# Designing a minibinder against a Nudix hydrolase domain-containing protein from Umbelopsis

The starting design was a helical minibinder of 69 residues, modelled against a Nudix hydrolase domain-containing protein from Umbelopsis. Nothing here was measured: all structures and all effects on binding are predictions.

Target sequence: MTIFSRNKSSSKADEPQYISGRNMPASNGQEESSDKKKKDSDKKDKATDKKEKTPAYKIVCLPLDTRSGRVLLVNKSENSNNWVLPKTDDAEVPQPEATAHAIAANIVGVEGRLTNHIGEFTQSGKKRVKAYVNAYEFQVMNILSEYQCKESRGRRWFTYVEAMHILSDKPFQQNILRKASIAPKF

Starting design: QKISLKELKKIIRNLLKILEIEKKDLSKEELKKAGEEAAKYIRENYPNFGGIEKFVEAFKKEFEKIKNQ

Here is the predicted structure of the unmutated complex.
């Protein structure tokens, strides 16, 4: 057992095949940290009002094991403690379901099937919608040992409550996960 | 693994918030299910903690305590 699993990055998923190599490059899936950077962008918005007419379109894919109530998260880089929901950085997504499959296969390294469109979530700024995010559930059936982001982004299973805890600084992502089928209902 | 009673109560209170049940009226069965869901966190993060039944009992007690506040 390594110190890394002890660090309470907190996945003890039944299949610990993650964190196998170096991770590069970090994608700009740092939307939560960009909240802090966006205060500078807010100053620029007055100079570029035309550009802000068109919201970004993003896709989130939630790879699930519904029997155990777990979700695969990815980190921003292989040794990062910054875990996020798997998502695309593309501003325009002409085929959202195909994109969700591609996130699963290429970023997370899993095979399976889409099972549900959770819904569309809105990232709002003060005066406009900044992005529409469509979130999909993906039933994992096979874990791939080779895939595009294998050496750039780690992957790890989290239970629902673990994932909600690790997403505490990312309330928008928590809102998506809260609507997923693994969210317990009482 | 050895967790003090005070630490356990703190962990349970966080889990009540995550599960969004702090002020809900739950049936006995619903509360049992909530405790079992919360116990998954203990199994994953404190694997040497013994007695899932003892955890669920402590969870129920803390739930009732918070509900009555």
């Amino acid at each position: 057992m390594t110190i890394f699993s002890r660090n309470k990055s907190s996945s003890k998923a039944d299949e610990p095949q993650y964190i196998s190599g170096r991770n590069m490059p970090a994608s700009n899936g740092q939307e939560e940290s960009s909240d802090k950077k966006k205060k500078d962008s807010d100053k620029k918005d007055k100079a570029t009002d035309k550009k802000e007419k068109t919201p970004a379109y993003k896709i989130v894919c939630l790879p699930l094991d519904t029997r155990s109530g777990r979700v695969l998260l990815v980190n921003k880089s292989e040794n990062s403690n910054n875990w996020v929901l798997p998502k695309t950085d593309d501003a325009e997504v002409p085929q959202p379901e195909a994109t969700a499959h591609a996130i699963a296969a290429n970023i997370v390294g899993v095979e399976g099937r889409l099972t549900n469109h959770i819904g569309e979530f809105t990232q709002s700024g003060k005066k406009r919608v900044k992005a529409y995010v469509n979130a999909y559930e993906f039933q994992v059936m096979n874990i791939l040992s080779e895939y595009q982001c294998k050496e750039s982004r780690g992957r790890r299973w989290f239970t629902y409550v673990e994932a909600m805890h690790i997403l505490s600084d990312k309330p928008f992502q928590q809102n998506i996960l809260r609507k997923a089928s693994i969210a317990p209902k009482f | 693994q050895k967790i003090s009673l005070k630490e356990l109560k703190k962990i349970i209170r966080n889990l009540l918030k995550i599960l969004e049940i702090e002020k809900k009226d739950l049936s006995k069965e619903e509360l049992k299910k909530a405790g079992e869901e919360a116990a998954k966190y203990i199994r994953e993060n404190y694997p040497n903690f013994g007695g899932i039944e003892k955890f669920v009992e402590a969870f129920k007690k803390e739930f009732e305590k918070i509900k009555n506040q």

The binder met the target with its first two helices and the loop between them. From helix 1, L15 lay against target V161, and I18 against target V161, M164 and H165. From helix 2, Y41 touched target V161 and E162, while N45 hydrogen-bonded to that same glutamate.

Binder L19, I21, E30, K33 and A34 gathered around the target's C-terminal F186, and binder E37 rested on target P184. Salt bridges joined binder E20 to target R178 and binder E44 to target R70, although E44 also sat near the like charge of target E162.

Each mutant below was made from, and compared with, the best design up to that point, called the parent.

## 1. A58G

The predicted effect of A58G on affinity was strongly detrimental. Binder A58 lay in helix 3 and had no steady contact with the target, yet the glycine mutant could not be placed with confidence. Glycine makes a helix more flexible and has no methyl group to bury, so the damage may have been to the binder's own fold. The starting design remained the parent.

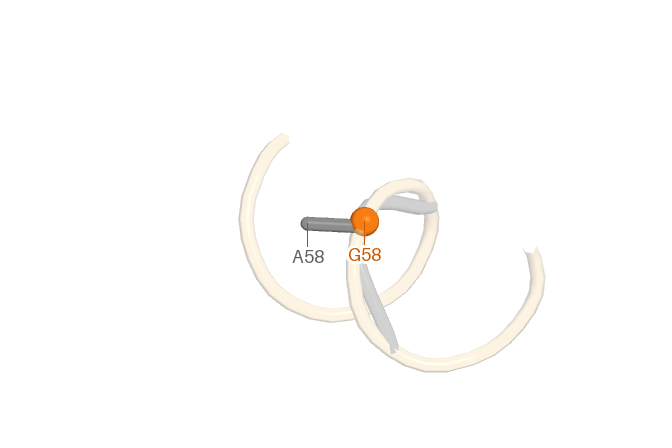
A58G laid onto the parent's pose, with no target residue near enough to draw; in the close-ups the old side chain is gray, the new one orange and target residues blue. Each close-up shows one of several predicted models, with close polar atoms joined by dashes; a bond that most other predictions lack is treated as absent in the text.

## 2. N45Q

With N45Q, predicted binding went up. Glutamine kept the hydrogen bond from this helix 2 position to target E162, while the pose shifted and binder Y41 gained contact with target H165. Glutamine carries the same amide as asparagine on a longer arm, which may have let the binder settle more comfortably without giving up the bond. This mutant became the parent.

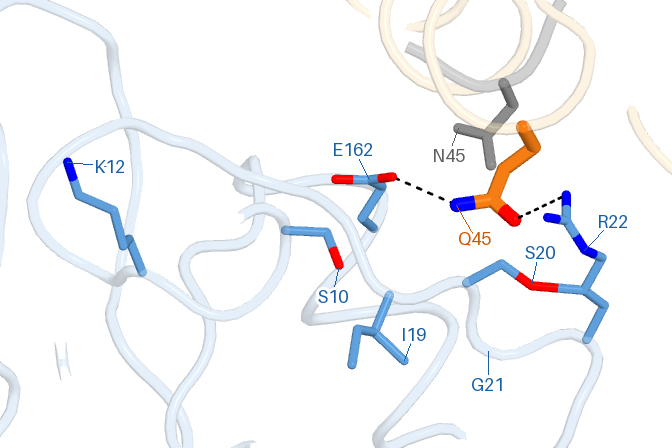
N45Q with target E162 and nearby target residues including S10, K12 and R22.

## 3. L5K

After L5K, the binder was predicted to hold the target more tightly than the parent did. Neither leucine nor lysine at this early helix 1 position touched the target steadily, so the contacts did not explain the gain. If the site is exposed, a charged side chain may simply suit it better than a greasy one. L5K was carried forward alongside N45Q.

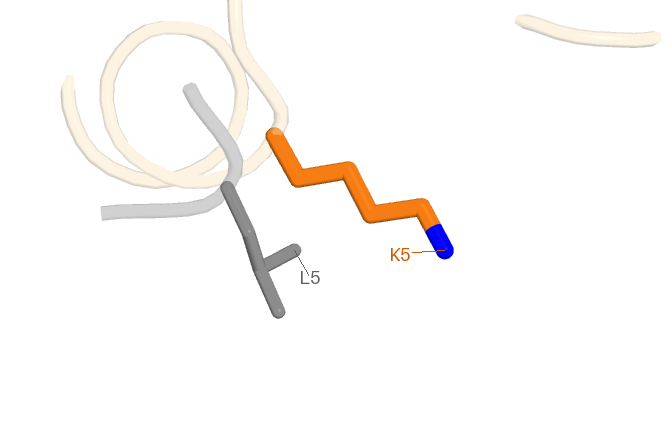
L5K, with no target residue close enough to be shown.

## 4. Y41T

If tested, Y41T would be expected to come out far behind the parent. The tyrosine in helix 2 had spanned target V161, E162 and H165. Threonine kept V161 and E162, touched target I3 and hydrogen-bonded to target T159, but lost H165. The pose shifted, with binder L26 reaching target F186 and binder E44 losing its packing against target E162.

The new contacts apparently could not replace a broad ring, and a beta-branched side chain is also less at home in a helix. The mutation was dropped.

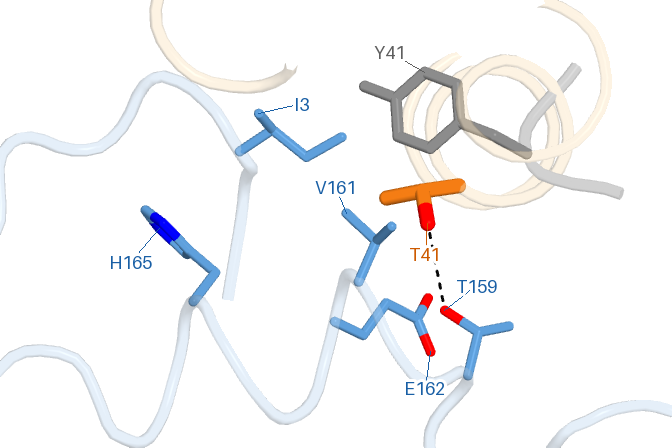
Y41T among target I3, T159, V161, E162 and H165.

## 5. Y41L

For Y41L, the computed effect on affinity was severely detrimental. Where tyrosine had covered target V161, E162 and H165, leucine left the complex without a reliable pose. Leucine is hydrophobic and favors helices, so this result suggested that the site needed the reach and flat face of an aromatic ring. The parent kept its tyrosine.

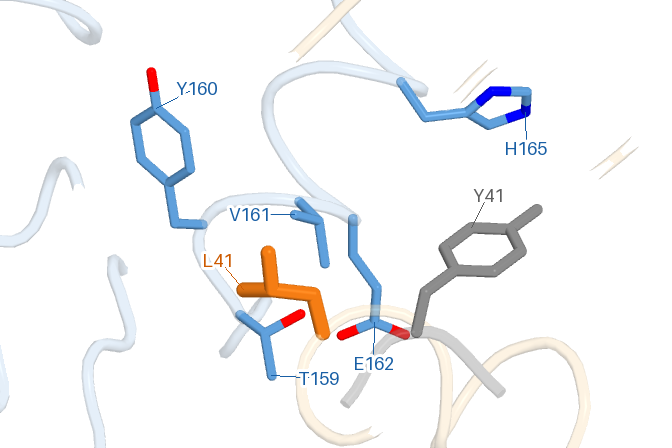
Y41L superimposed on the parent's pose, beside target T159, Y160, V161, E162 and H165.

## 6. L15F

Modelled binding went down with L15F. Phenylalanine in helix 1 still touched target V161, as leucine had, but binder I18, L19 and Y41 all lost contact with that valine. New hydrogen bonds formed from binder K24 to the backbone of target F186 and from binder Y41 to target H165, without making up the loss. The bulkier ring probably crowded its neighbors away from a small hydrophobic side chain that they had shared. Leucine was retained.

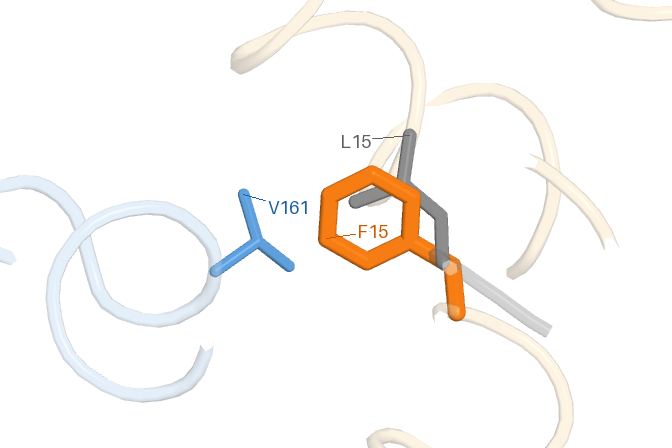
L15F next to target V161.

## 7. K33E

With K33E in place, the binder was expected to hold on about as tightly as the parent. Lysine in helix 2 had lain against target F186, whereas glutamate only grazed it. Meanwhile binder K24 gained a hydrogen bond to the backbone of F186, and binder L26 came against that residue too. These gains may have offset the loss, or the lysine may have contributed little. The parent was unchanged.

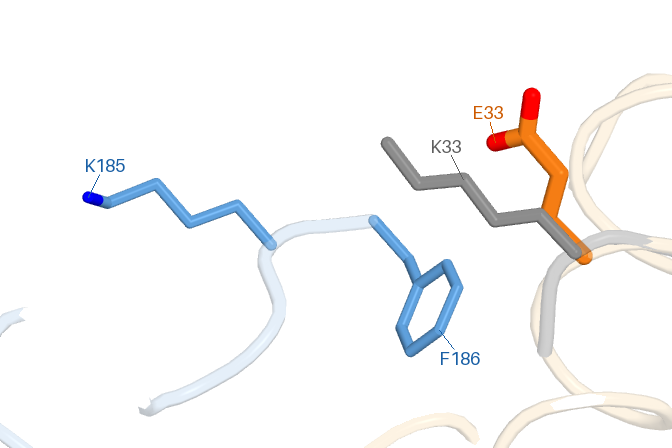
K33E near target K185 and F186.

## 8. Q45N

In a test, the reversion Q45N would be predicted to fall well behind the parent. Asparagine still hydrogen-bonded from helix 2 to target E162 and also packed against it, but binder L19 lost contact with target V161. As with the second mutant, the bond existed with either amide, so the longer reach of glutamine probably mattered for how the rest of the interface fitted. Q45 stayed.

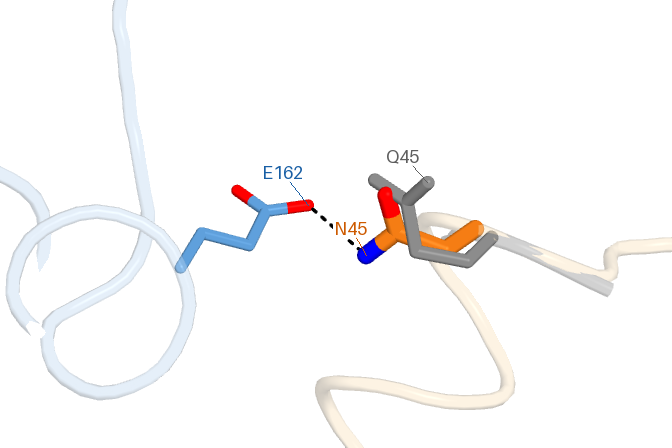
Q45N beside target E162, with the parent laid onto the mutant's pose.

## 9. Y41F

The modelled effect of Y41F on affinity was beneficial. Phenylalanine in helix 2 covered target V161, E162 and H165, just as tyrosine had. Together with the threonine and leucine mutants, this pointed to the ring as the useful part of the residue. Removing the hydroxyl may have spared the cost of partly burying a polar group. This mutant became the parent, carrying L5K, Y41F and N45Q.

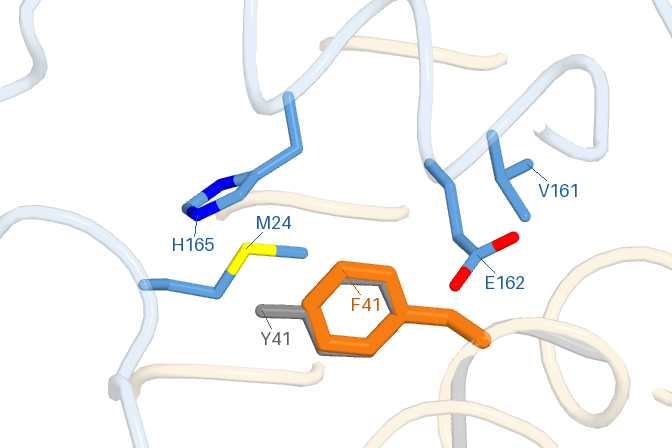
Y41F with target M24, V161, E162 and H165, the parent being laid onto the mutant's pose.

## 10. A34N

Predicted binding fell sharply with A34N. The alanine in helix 2 had sat against target F186, and with asparagine no dependable placement of the binder emerged. A larger, polar side chain is likely a poor match for a tight spot beside an aromatic ring, and asparagine also supports a helix less well. The mutation was not kept.

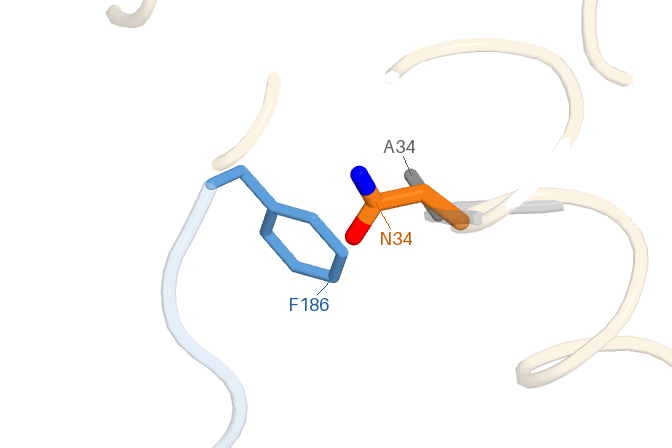
A34N overlaid on the parent's pose, next to target F186.

## 11. K17Y

After K17Y, the binder's computed hold on the target was much looser than the parent's. Neither lysine nor tyrosine at this helix 1 position made a steady target contact, and the contacts offered no explanation for the drop. Lysine was retained.

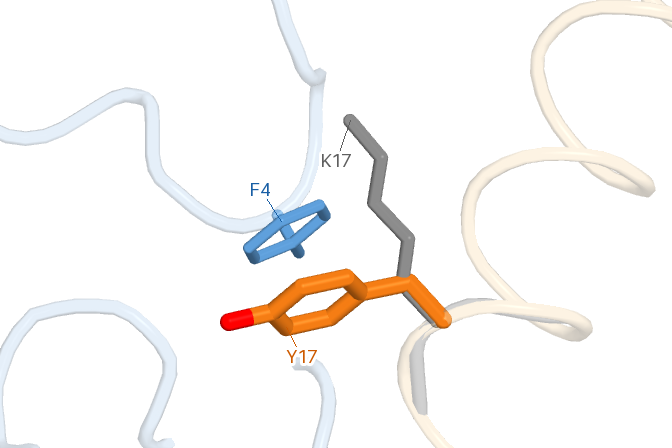
K17Y near target F4, with the parent laid onto the mutant's pose.

## 12. A34G

Were A34G tested, it should, by prediction, trail the parent by a wide margin. Glycine removed the methyl group that had met target F186, and the binder's position on the target became uncertain. Since asparagine had also fared badly, alanine seemed to supply both a small nonpolar surface and a stable helix 2. The two roles could not be separated, as both replacements weaken helices. A34 stayed.

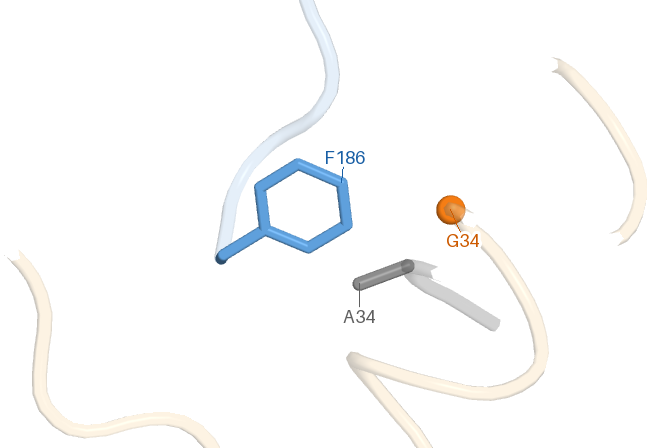
A34G facing target F186.

## 13. E44M

The expected effect of E44M on affinity was detrimental. Glutamate in helix 2 had formed a salt bridge with target R70 while lying against target E162. Methionine kept the E162 contact and removed the clash of like charges, but gave up the salt bridge. The attraction to R70 was apparently worth more than the repulsion cost, and the parent kept its glutamate.

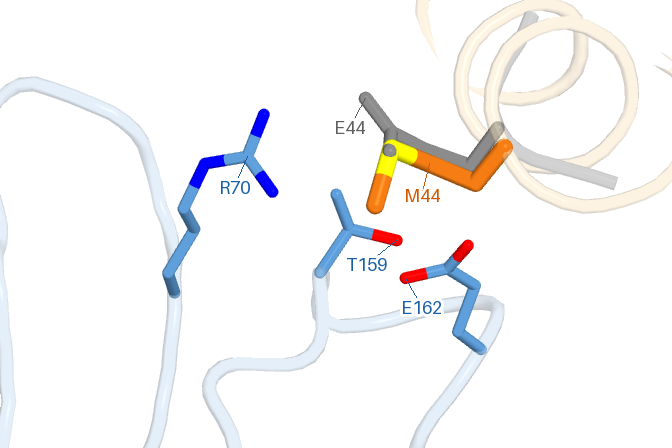
E44M with target R70, T159 and E162.

## 14. I21A

With I21A, computed binding dropped steeply. By this stage the isoleucine, in the loop after helix 1, only brushed target F186, yet the alanine mutant had no trustworthy pose. So light a contact hardly accounted for the result. Isoleucine may instead have braced the loop and the binder residues around F186. The mutation was discarded.

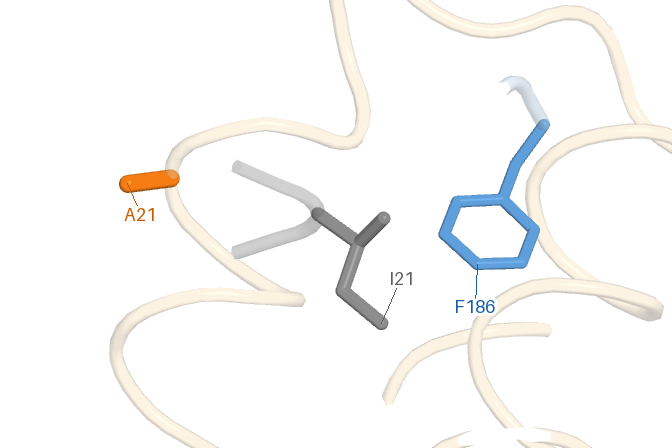
I21A placed on the parent's pose, near target F186.

## 15. I18M

After I18M, the binder was predicted to grip the target far more loosely than the parent did. Isoleucine in helix 1 had fitted against target V161, M164 and H165. Methionine retained only M164, and the pose shifted. Both side chains are hydrophobic, so shape was the likely difference: a slender, flexible chain did not fill the site as a compact, branched one had. Isoleucine was kept.

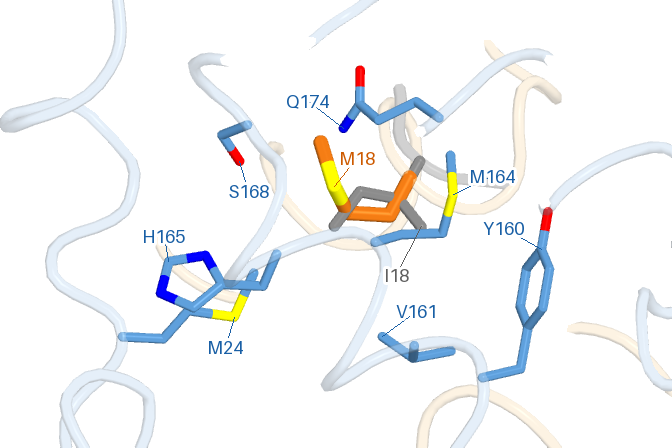
I18M among target residues including V161, M164, H165, S168 and Q174.

## 16. I18A

If put to a test, I18A would be expected to finish far behind the parent. Alanine touched target H165 but no longer reached V161 or M164. The losses spread, as binder F41 left target V161 and H165, and binder E20 stopped packing against target R178. Binder N14 met target H165 and binder E37 met target V161, which did not compensate. Taken with the methionine mutant, this suggested that both the size and the shape of isoleucine helped seat helix 1. The parent stood.

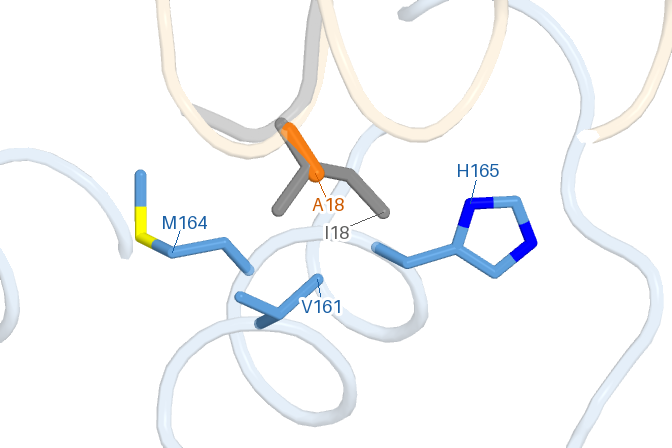
I18A with target V161, M164 and H165, the parent being overlaid on the mutant's pose.

## 17. K33M

No clear effect on affinity was predicted for K33M. Methionine lay against target F186, as lysine had, although the pose shifted. With positive, negative and neutral side chains all giving similar outcomes, this helix 2 position appeared to be a tolerant edge of the interface. The mutation was not carried forward.

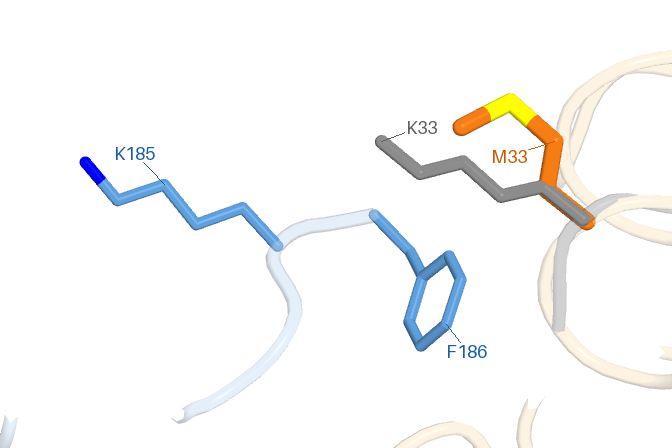
K33M alongside target K185 and F186.

## The final design

The best design was mutant 9, which combined L5K, Y41F and N45Q. It was predicted to bind far better than the starting design, and its interface was modelled with confidence.

Final sequence: QKISKKELKKIIRNLLKILEIEKKDLSKEELKKAGEEAAKFIREQYPNFGGIEKFVEAFKKEFEKIKNQ

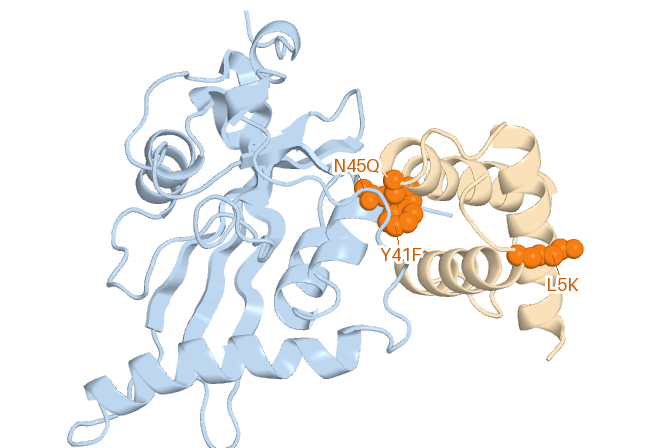
The whole final complex, with the target pale blue, the binder pale orange and the side chains that differ from the start shown as orange spheres.

## What this target wants from a binder

The predictions favored close, well-shaped hydrophobic packing on the target helix bearing V161, M164 and H165. Binder position 18 did best with branched isoleucine, position 15 with leucine rather than a bulkier ring, and position 41 with an aromatic side chain, preferably phenylalanine. Around target F186, they favored alanine at binder position 34 and isoleucine at 21, while position 33 tolerated each of the long side chains tried.

Among polar contacts, the predictions favored glutamine at binder position 45 to reach target E162, and glutamate at 44 to pair with target R70. The salt bridge from binder E20 to target R178 and the hydrogen bond from binder K24 to the backbone of target F186 were present in the final model, but neither was probed by mutation.

Away from the steady contacts, lysine was preferred to leucine at binder position 5 and to tyrosine at 17. The changes to avoid, on these predictions, were glycine at helical positions 34 and 58, a larger polar group at 34, loss of the ring at 41 or the negative charge at 44, and shortening or reshaping the hydrophobic side chains at 15, 18 and 21.